The target is the PH domain of Arf-GAP with ANK repeat and PH domain-containing protein cnt-1, from *Caenorhabditis elegans*.

Target sequence, numbered sequentially from its first residue: DVMMEGYLYKRSSNAFKTWNRRWFQIKDKQLLYSHRSTDLEPATIMEENLRICLVRPAPSNIDRIGCFELVTPTRIHLLQADSESLCQDWMRALQRTIL

Starting nanobody (VHH), numbered in the same way: QVQLVESGGGSAQPGGSLRLSCAVSGSISNILFIGWFRQAPGKQRELVARIIKDDDLTNYADSVKGRFTISRDNGWNTVYLQSNSLKPEDSAVYYCNVLKANALGDEPYQYWGQGTQVTVSS

Predicted complex (target, then binder):
């Protein structure tokens, strides 16, 4: 049921704009995350319905490699994969899930 | 402020067609996309088709590719969904949707119409 999983950094929405590493999963048309891949605690739902979202490359002013955005009705999430290649893999997986 | 009014819904037989229209009023500045979504009873709302404003690129859900066509007029005053080869699985409330970003591009604003029912007999 997991369409894709792996670590991504997410930029916090608070004023500090810190980057937090989380284990993400695309599962059942949802985007979920937890602190680590081995965590037994329930994952946090970042987005419960990916089919209404838009995935796009990060703005050019982001000074980090491997960034992309998930645009939801309530938030624009800025995420970073460990490489540009993984970033493209994540964007393709999200786009496939959306369509 | 954007206001959206759908029309063109109704009943169809399998294999039939309906043309949905969305009248768009208000500012179209900073639109990311405009399109059609649908929601059947007991299911989550899902994308049907959309036009990405900046490059005029269209996205279609896999379930409607080759059967549905999204289009617009030159002024973005009306967006259309030509829904051909309808199936009972297409029965749902269809919503027009506009997603805008603020001027800085970091916060989304979403506008939905009231929806129009499409019912395809089984």
């Amino acid at each position: 049921d997991v369409m894709m999983e792996g670590y991504l950094y997410k930029r916090s929405s608070n004023a500090f704009k810190t980057w937090n590493r989380r284990w993400f999963q695309i599962k059942d048309k949802q985007l979920l995350y937890s602190h680590r891949s081995t965590d037994l605690e329930p994952a946090t739902i970042m987005e419960e319905n990916l089919r209404i979202c838009l995935v796009r490359p990060a703005p050019s002013n982001i000074d980090r490699i491997g960034c992309f955005e998930l645009v939801t009705p309530t938030r624009i999430h800025l995420l970073q994969a460990d490489s540009e290649s993984l970033c493209q893999d994540w964007m393709r997986a999200l786009q496939r899930t959306i369509l | 402020q954007v206001q959206l009014v759908e029309s063109g819904g109704g009943s169809a037989q399998p294999g039939g067609s309906l043309r949905l229209s969305c009248a768009v009023s208000g500012s179209i500045s900073n639109i990311l996309f405009i399109g059609w979504f649908r929601q059947a009873p007991g299911k989550q709302r899902e994308l049907v088709a959309r036009i990405i404003k900046d490059d005029d690129l269209t996205n279609y859900a896999d379930s409607v590719k080759g059967r549905f066509t999204i289009s617009r007029d030159n002024g973005w005053n009306t967006v259309y969904l030509q829904s051909n080869s309808l199936k009972p699985e297409d029965s749902a409330v269809y919503y027009c949707n506009v997603l805008k970003a603020n001027a800085l591009g970091d916060e989304p604003y979403q506008y939905w119409g009231q929806g129009t029912q499409v019912t395809v007999s089984s």

Nothing here comes from a binding measurement: every structure and every effect described is a computed prediction.

## Mutant 1: Leu32Pro/Ile52Val/Asp106Ser

After Leu32Pro/Ile52Val/Asp106Ser, the predicted affinity for the target is far lower, and the starting design stays the reference. In that design, Leu32 (CDR1) lightly touches target Arg56 and Val71, Ile52 (CDR2) grazes target Leu54, and Asp106 (CDR3) grazes target Ile76. The mutant's own pose is not modelled reliably, so its new contacts are unknown. Proline restricts the backbone, which may disturb CDR1, but three mutations arrive together and none can be singled out.

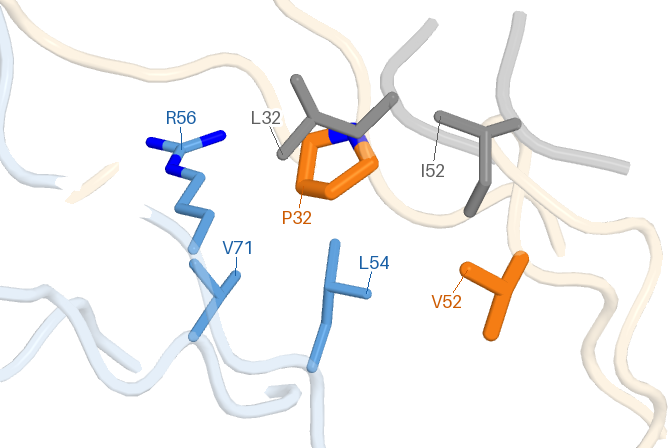
Close-up of Leu32Pro and Ile52Val near target Leu54, Arg56 and Val71, with the old side chains gray, the new ones orange and the target's residues blue. Only one of the repeated predictions is pictured each time, with dashes for its possible hydrogen bonds; the description keeps to bonds found in a majority of the models.

## Mutant 2: Gln110Lys

The CDR3 mutation Gln110Lys in the binder is predicted to weaken binding to the target severely, so the reference is unchanged. Gln110 rests against target Pro73 in the reference. No trustworthy placement exists for Lys110. The mutation replaces a neutral polar side chain with a positively charged one, and a charge probably gains little from a nonpolar proline.

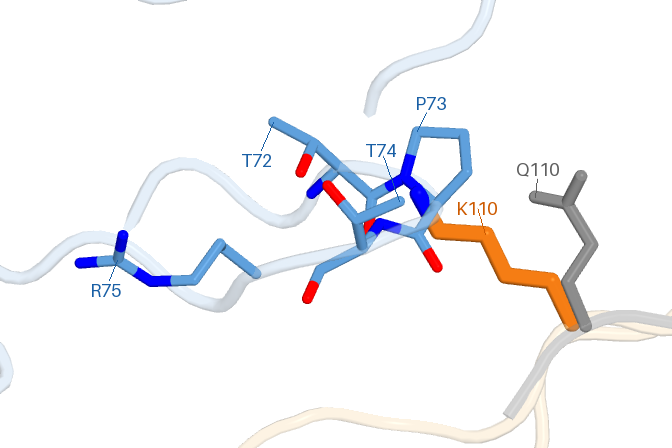
Close-up of Gln110Lys, laid onto the reference pose, with target Thr72, Pro73, Thr74 and Arg75.

## Mutant 3: Gly105Trp

Gly105Trp on the binder: predicted binding far down vs. the reference, which is kept. Gly105 lies in CDR3 and makes only slight contact with target Arg56 and Ile76. Where Trp105 would settle is not predicted with confidence. Glycine has no side chain and tryptophan has the largest of all, so the likely problem is bulk that this part of the loop cannot absorb.

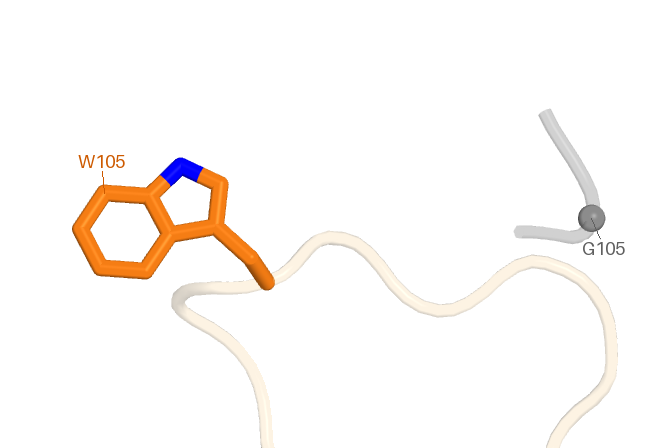
Close-up of Gly105Trp, laid onto the reference pose, with no target residue close enough to be drawn.

## Mutant 4: Pro108Tyr

If Pro108Tyr is introduced, the predicted verdict for binding is a large impairment, and the reference stands. Pro108, in CDR3, sits against target Thr74, Arg75 and Ile76, a broader contact than most in this binder. The contacts of Tyr108 cannot be read from the uncertain model. Tyrosine is much larger than proline and carries a polar hydroxyl, so it may not fit where the compact, nonpolar ring did.

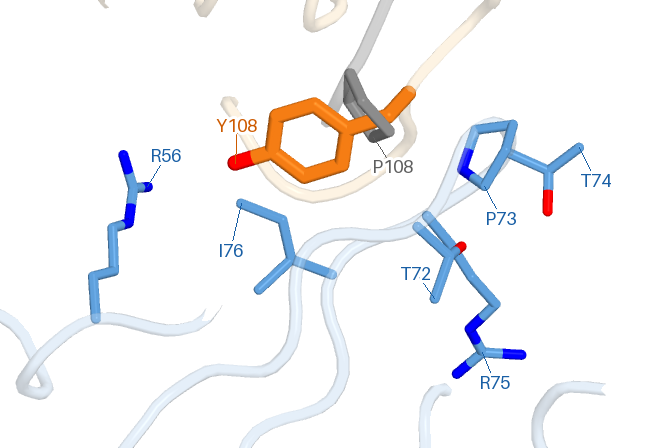
Close-up of Pro108Tyr with target Arg56, Thr72, Pro73, Thr74, Arg75 and Ile76.

## Mutant 5: Leu32Glu/Arg50Met/Ile52Ser

Seemingly, the predicted affinity of the Leu32Glu/Arg50Met/Ile52Ser variant for the target is far lower than that of the reference, which remains in place. Arg50 (CDR2) has the most to lose: its side chain hydrogen-bonds to the backbone of target Cys53 and lies against target Leu54. Leu32 lightly touches target Arg56 and Val71, and Ile52 grazes target Leu54. The mutant's pose is unreliable. Methionine cannot make arginine's hydrogen bond, a plausible part of the loss, though the other two mutations may contribute as much.

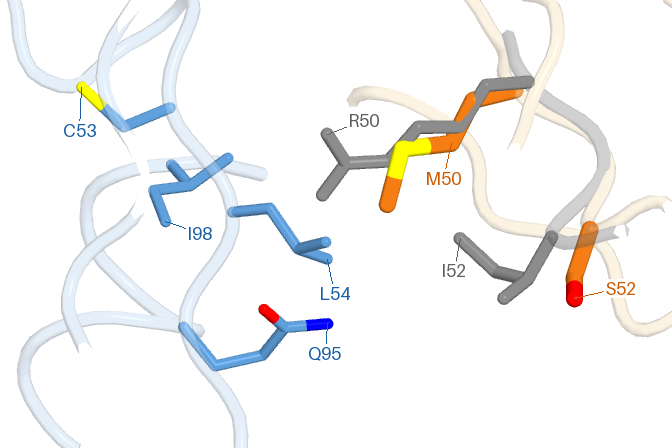
Close-up of Arg50Met and Ile52Ser, laid onto the reference pose, with target Cys53, Leu54, Gln95 and Ile98.

## Mutant 6: Phe33Val/Arg50Asp/Pro108Glu

When Phe33Val/Arg50Asp/Pro108Glu is applied, contact with the target is predicted to weaken greatly; the reference does not change. All three positions matter in the reference. Phe33 (CDR1) rests on target Leu54, Arg50 holds the backbone of target Cys53 and also lies against Leu54, and Pro108 covers target Thr74, Arg75 and Ile76. No dependable pose shows what replaces these contacts. Arg50Asp reverses a charge and Pro108Glu adds one, which may hurt, but the shares cannot be separated.

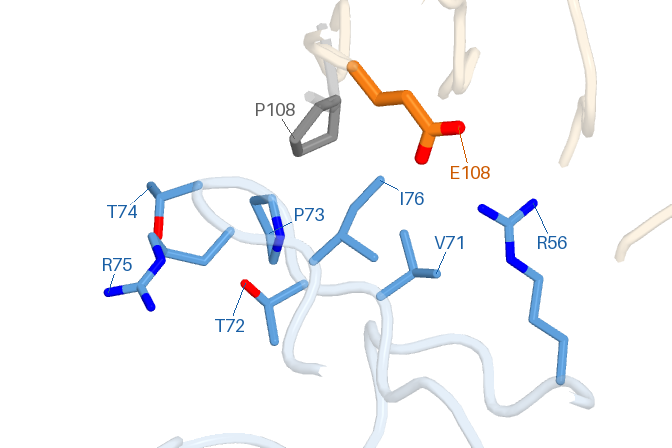
Close-up of Pro108Glu, laid onto the reference pose, with target Arg56, Val71, Thr72, Pro73, Thr74, Arg75 and Ile76.

## Mutant 7: Leu32Trp/Ile52Leu/Glu107Ile

After Leu32Trp/Ile52Leu/Glu107Ile, the predicted affinity for the target is lower, a plain loss, and the reference is retained. Each replaced residue touches the target only slightly: Leu32 at Arg56 and Val71, Ile52 at Leu54, and Glu107 (CDR3) at Ile76. The new side chains are all nonpolar, yet the model gives them no reliable position. The contacts do not explain the result, nor do they show which mutation is responsible.

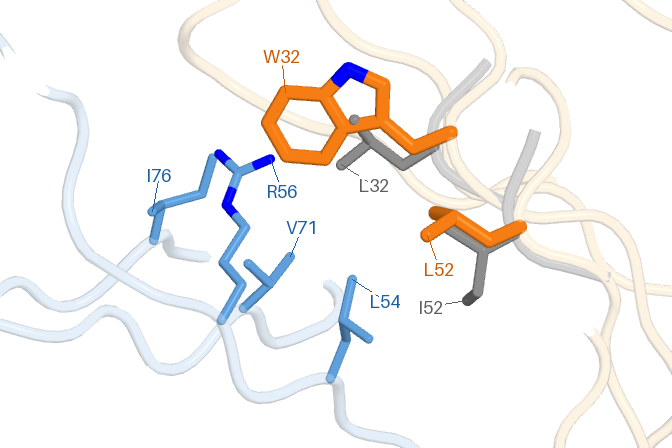
Close-up of Leu32Trp and Ile52Leu, laid onto the reference pose, with target Leu54, Arg56, Val71 and Ile76.

## Mutant 8: Leu32Ile/Phe33Arg/Asp106Ser

Two CDR1 mutations and one in CDR3, Leu32Ile/Phe33Arg/Asp106Ser in the binder, are predicted to weaken binding to the target severely, leaving the reference as it was. Phe33 rests on target Leu54, while Leu32 and Asp106 make only light contacts, with target Arg56 and Val71 and with target Ile76 respectively. The mutant's pose is too uncertain to interpret. Leu32Ile is a mild change; putting charged arginine where phenylalanine meets a leucine looks more disruptive, although this mutant does not prove it.

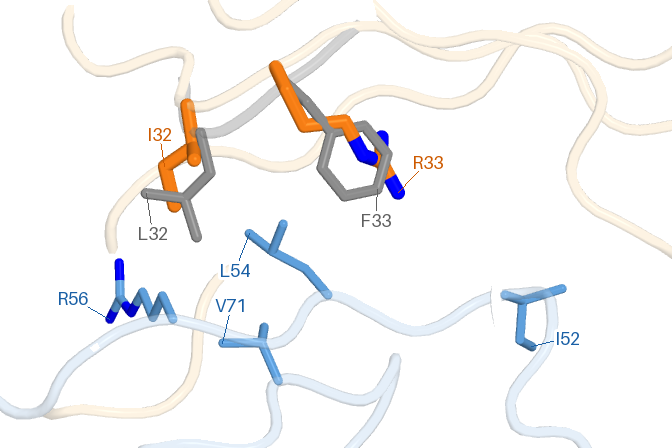
Close-up of Leu32Ile and Phe33Arg, laid onto the reference pose, with target Ile52, Leu54, Arg56 and Val71.

## Mutant 9: Phe33Asn

Phe33Asn on the binder: predicted binding far down vs. the reference, which carries on. This mutation stands alone, so the result belongs to position 33. Phe33 in CDR1 rests on target Leu54, one nonpolar side chain against another. Asn33 has no confidently modelled contact. Asparagine is smaller and polar, and probably cannot replace that hydrophobic contact.

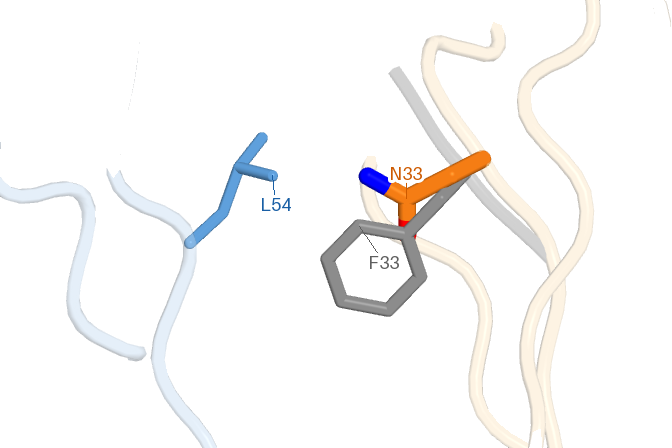
Close-up of Phe33Asn, laid onto the reference pose, with target Leu54.

## Mutant 10: Pro108Asp

If Pro108Asp is introduced, the predicted verdict for binding is a large impairment, with no change of reference. Again the mutation is single. Pro108 in CDR3 lies against target Thr74, Arg75 and Ile76, and the arrangement around Asp108 is not resolved with any confidence. An acidic residue near Arg75 might look attractive, but that opposite charge evidently does not make up for the loss of a nonpolar side chain here.

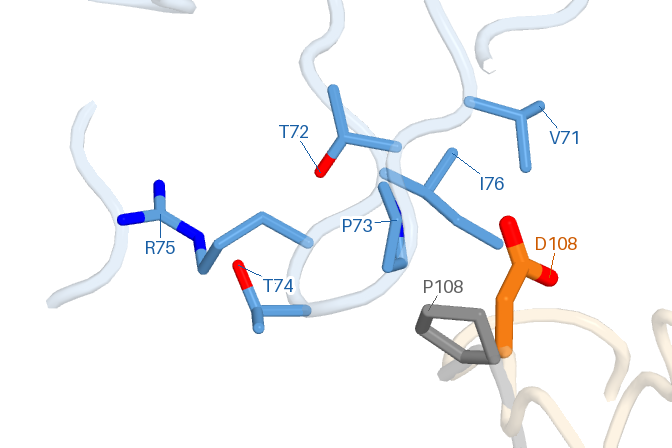
Close-up of Pro108Asp, laid onto the reference pose, with target Val71, Thr72, Pro73, Thr74, Arg75 and Ile76.

## Mutant 11: Asp54Glu

Seemingly, the predicted affinity of the Asp54Glu variant for the target is higher than that of the reference, by a plain margin. Asp54Glu is carried forward, and this mutant becomes the new reference. Residue 54 of the binder, in CDR2, has no steady target contact before or after. The differences lie elsewhere: binder Ile52 now rests firmly on target Leu54, while framework Glu46 loses its contact and salt bridge with target Arg51. The mutation keeps the negative charge and lengthens the side chain; the contacts do not say why that helps.

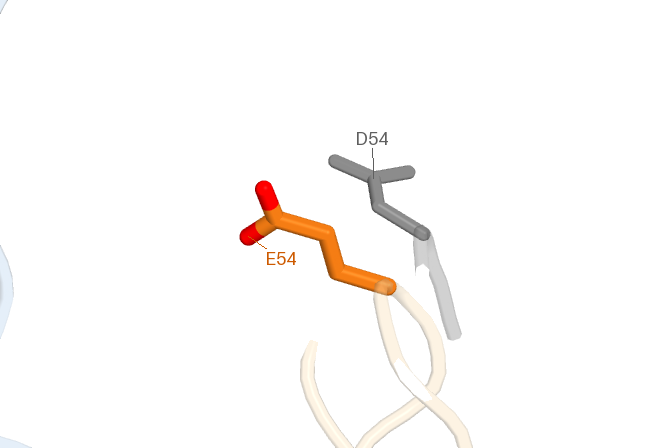
Close-up of Asp54Glu, with no target residue close enough to be drawn.

## Mutant 12: Arg50Met/Asp106Gly/Pro108Leu

When Arg50Met/Asp106Gly/Pro108Leu is applied, contact with the target is predicted to weaken greatly, and the Asp54Glu design remains the reference. There, Arg50 hydrogen-bonds through its side chain to the backbone of target Cys53, Asp106 grazes target Ile76, and Pro108 covers target Pro73, Thr74, Arg75 and Ile76. The mutant has no reliable pose. Loss of the arginine's hydrogen bond is one likely cost, but the effect of leucine at 108 stays hidden behind the other two mutations.

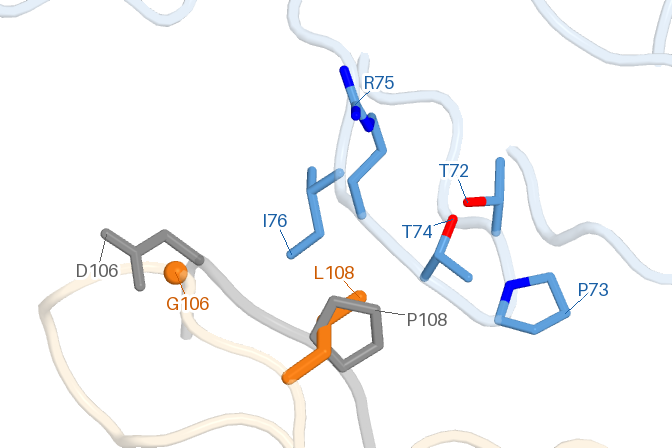
Close-up of Asp106Gly and Pro108Leu with target Thr72, Pro73, Thr74, Arg75 and Ile76.

## Mutant 13: Phe33Ser

After Phe33Ser, the predicted affinity for the target is far lower, so the reference holds. In the current reference, Phe33 (CDR1) touches target Ile52 and Leu54 only lightly. Even so, this single mutation is costly, and Ser33 cannot be placed with confidence. Serine is small and polar, like asparagine in Phe33Asn, which suggests that position 33 needs a nonpolar side chain of some size.

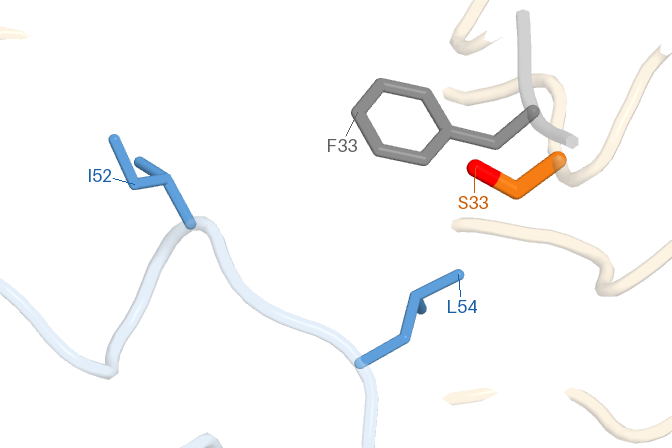
Close-up of Phe33Ser with target Ile52 and Leu54.

## Mutant 14: Phe33Val/Asn59Gln/Leu99Met

One mutation in each CDR, Phe33Val/Asn59Gln/Leu99Met in the binder, is predicted to weaken binding to the target severely; the reference is not replaced. Phe33 lightly touches target Ile52 and Leu54, Asn59 (CDR2) grazes target Leu99, and the binder's own Leu99 (CDR3) rests against target Pro73. What the new residues do is left open by an unreliable model. Valine and methionine are both nonpolar, so polarity does not account for those two changes, and the contacts do not identify the cause.

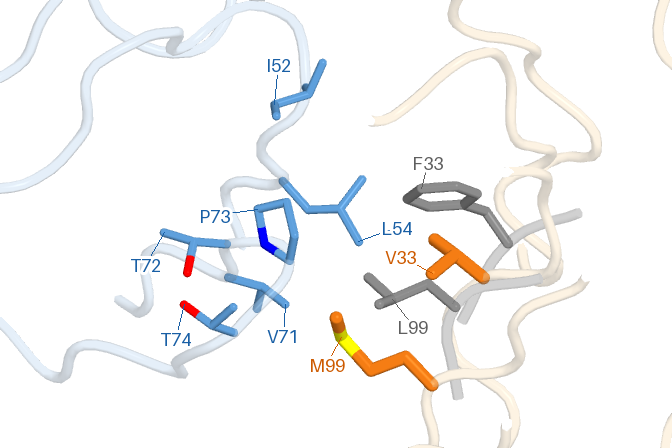
Close-up of Phe33Val and Leu99Met with target Ile52, Leu54, Val71, Thr72, Pro73 and Thr74.

## Mutant 15: Leu32Ile/Gly105Thr/Pro108Val

Leu32Ile/Gly105Thr/Pro108Val on the binder: predicted binding far up vs. the reference. All three mutations join Asp54Glu in the new reference. Ile32 (CDR1) now rests on target Val71, where Leu32 only grazed Leu54, Arg56 and Val71. Val108 (CDR3) keeps proline's contacts with target Pro73, Thr74, Arg75 and Ile76 and adds a backbone-to-backbone hydrogen bond with Thr74. Thr105 loses glycine's slight contacts. Nearby, unmutated Asp106 gains a salt bridge with target Arg75 and a backbone-to-backbone hydrogen bond with Ile76. Valine, unlike proline, has a backbone NH free to hydrogen-bond, which may help, but the gain belongs to the three mutations together.

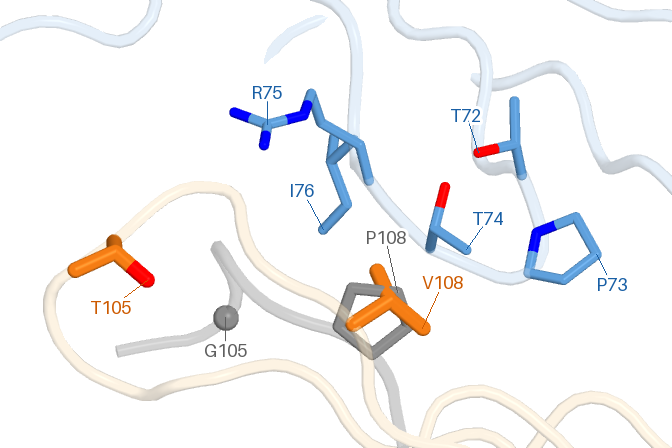
Close-up of Gly105Thr and Pro108Val with target Thr72, Pro73, Thr74, Arg75 and Ile76.

## Mutant 16: Phe33Leu

If Phe33Leu is introduced, the predicted verdict for binding is a plain improvement, and the mutation is kept in a new reference. Phe33 no longer has a steady target contact in the preceding design; Leu33 rests on target Leu54. In exchange, Gln110 in CDR3 loses its contact with target Pro73. Leucine stays nonpolar but is smaller and more flexible than phenylalanine, so it may settle against Leu54 more easily.

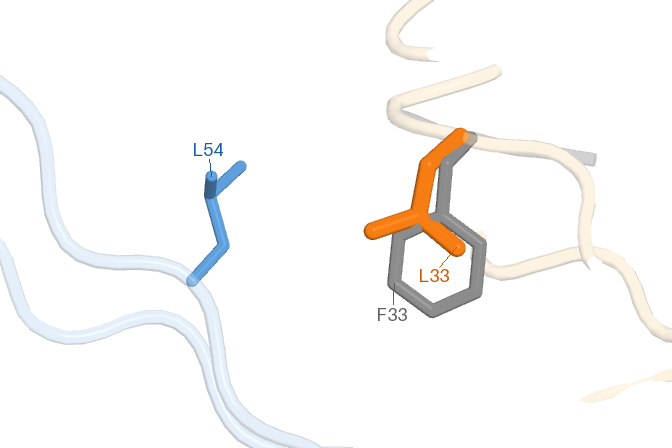
Close-up of Phe33Leu with target Leu54.

## Mutant 17: Leu33Ser/Arg50Ala/Tyr109Leu

Seemingly, the predicted affinity of the Leu33Ser/Arg50Ala/Tyr109Leu variant for the target is far lower than that of the reference, which is retained. Leu33 rests on target Leu54. Arg50 lies against the same residue and hydrogen-bonds to the backbone of target Cys53, while Tyr109 (CDR3) only grazes target Pro73. The new contacts cannot be trusted. Serine and alanine shorten two side chains that reach the target, a likely source of loss, though Tyr109Leu cannot be excluded.

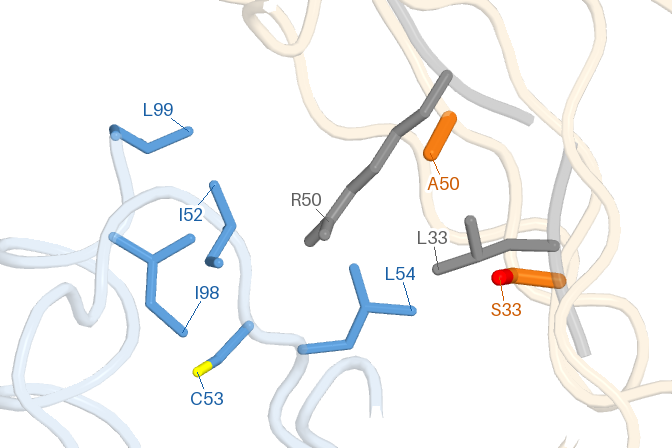
Close-up of Leu33Ser and Arg50Ala with target Ile52, Cys53, Leu54, Ile98 and Leu99.

## Mutant 18: Asp55Asn/Asn59Ser/Tyr109Ser

When Asp55Asn/Asn59Ser/Tyr109Ser is applied, contact with the target is predicted to strengthen, by a plain margin, and all three mutations enter the new reference. The visible contacts suggest otherwise. Residue 55 (CDR2) has no steady target contact before or after. Asn59 rests against target Leu99, whereas Ser59 only grazes it. Tyr109 and Ser109 both touch target Pro73 slightly, and Arg50 loses its contact with target Leu54. The contacts therefore leave the gain unexplained, and it cannot be divided among the mutations.

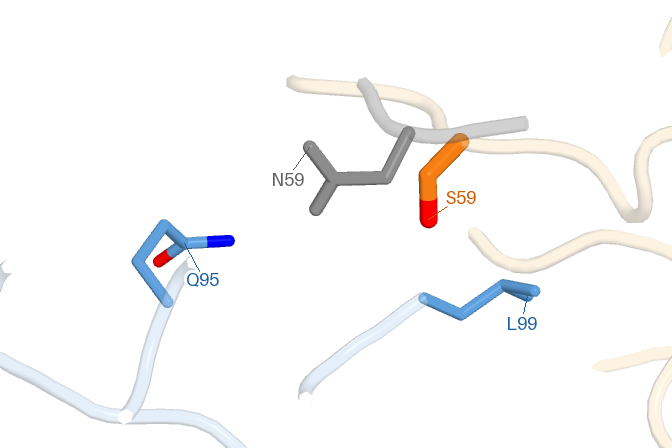
Close-up of Asn59Ser with target Gln95 and Leu99.

## Mutant 19: Asp106Gly

After Asp106Gly, the predicted affinity for the target is far lower, and the reference survives. Asp106 in CDR3 hydrogen-bonds to target Ser13, contacts Arg75 and forms a salt bridge with it, and shares a backbone-to-backbone hydrogen bond with Ile76. Gly106 keeps only this last bond. Because the mutation is single and the backbone bond persists, the loss most likely reflects the missing acidic side chain.

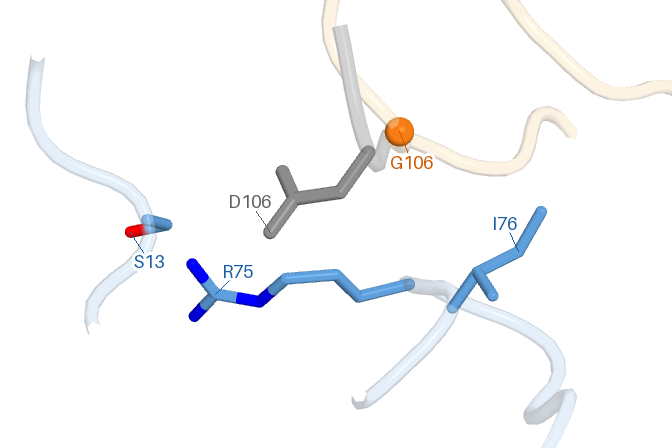
Close-up of Asp106Gly with target Ser13, Arg75 and Ile76.

## The final design

The best design overall is mutant 18, predicted to bind far better than the starting nanobody. It combines Leu32Ile, Phe33Leu, Asp54Glu, Asp55Asn, Asn59Ser, Gly105Thr, Pro108Val and Tyr109Ser.

Final sequence: QVQLVESGGGSAQPGGSLRLSCAVSGSISNIILIGWFRQAPGKQRELVARIIKENDLTSYADSVKGRFTISRDNGWNTVYLQSNSLKPEDSAVYYCNVLKANALTDEVSQYWGQGTQVTVSS

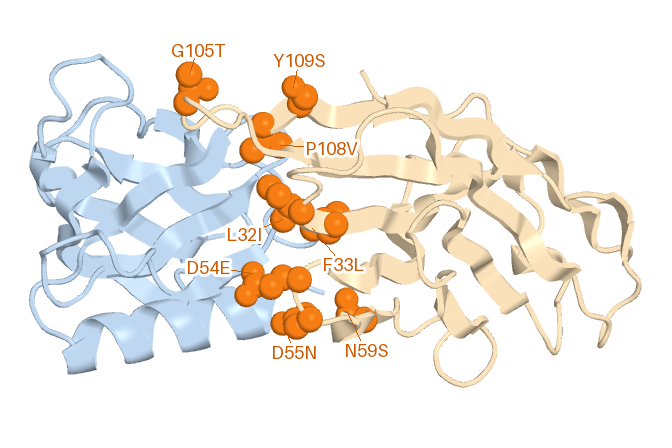
The whole final complex, with the target pale blue, the binder pale orange, and the side chains that differ from the start shown as orange spheres.

## What this target wants from a binder

The predictions favor a CDR3 that pairs an acidic residue with a compact nonpolar one. At position 106, aspartate serves target Ser13 and Arg75, and removing its side chain alone is very costly. At 108, valine suits the surface formed by target Pro73, Thr74, Arg75 and Ile76, although its benefit is seen only alongside two other mutations. Tyrosine and aspartate each fail there alone; glutamate and leucine fail only in company, so they are less clearly excluded.

In CDR1, position 33 favors leucine against target Leu54. Phenylalanine is workable, and the small polar residues asparagine and serine are best avoided. Isoleucine at 32 accompanies one large gain and one large loss, so it seems to depend on its partners.

In CDR2, the predictions favor keeping Arg50 for its hydrogen bond to the backbone of target Cys53. Every mutant that replaces it does far worse, though always with other changes present. Ile52, resting on target Leu54, is likewise best kept, with the same doubt. Glutamate at 54 helps without touching the target.

Two further single mutations give warnings: tryptophan at 105 and lysine at 110 are both predicted to be very harmful. Overall, the predictions favor modest nonpolar side chains against target Leu54, Val71 and the Pro73–Ile76 stretch, an acid facing Arg75, and no added bulk or misplaced charge in CDR3.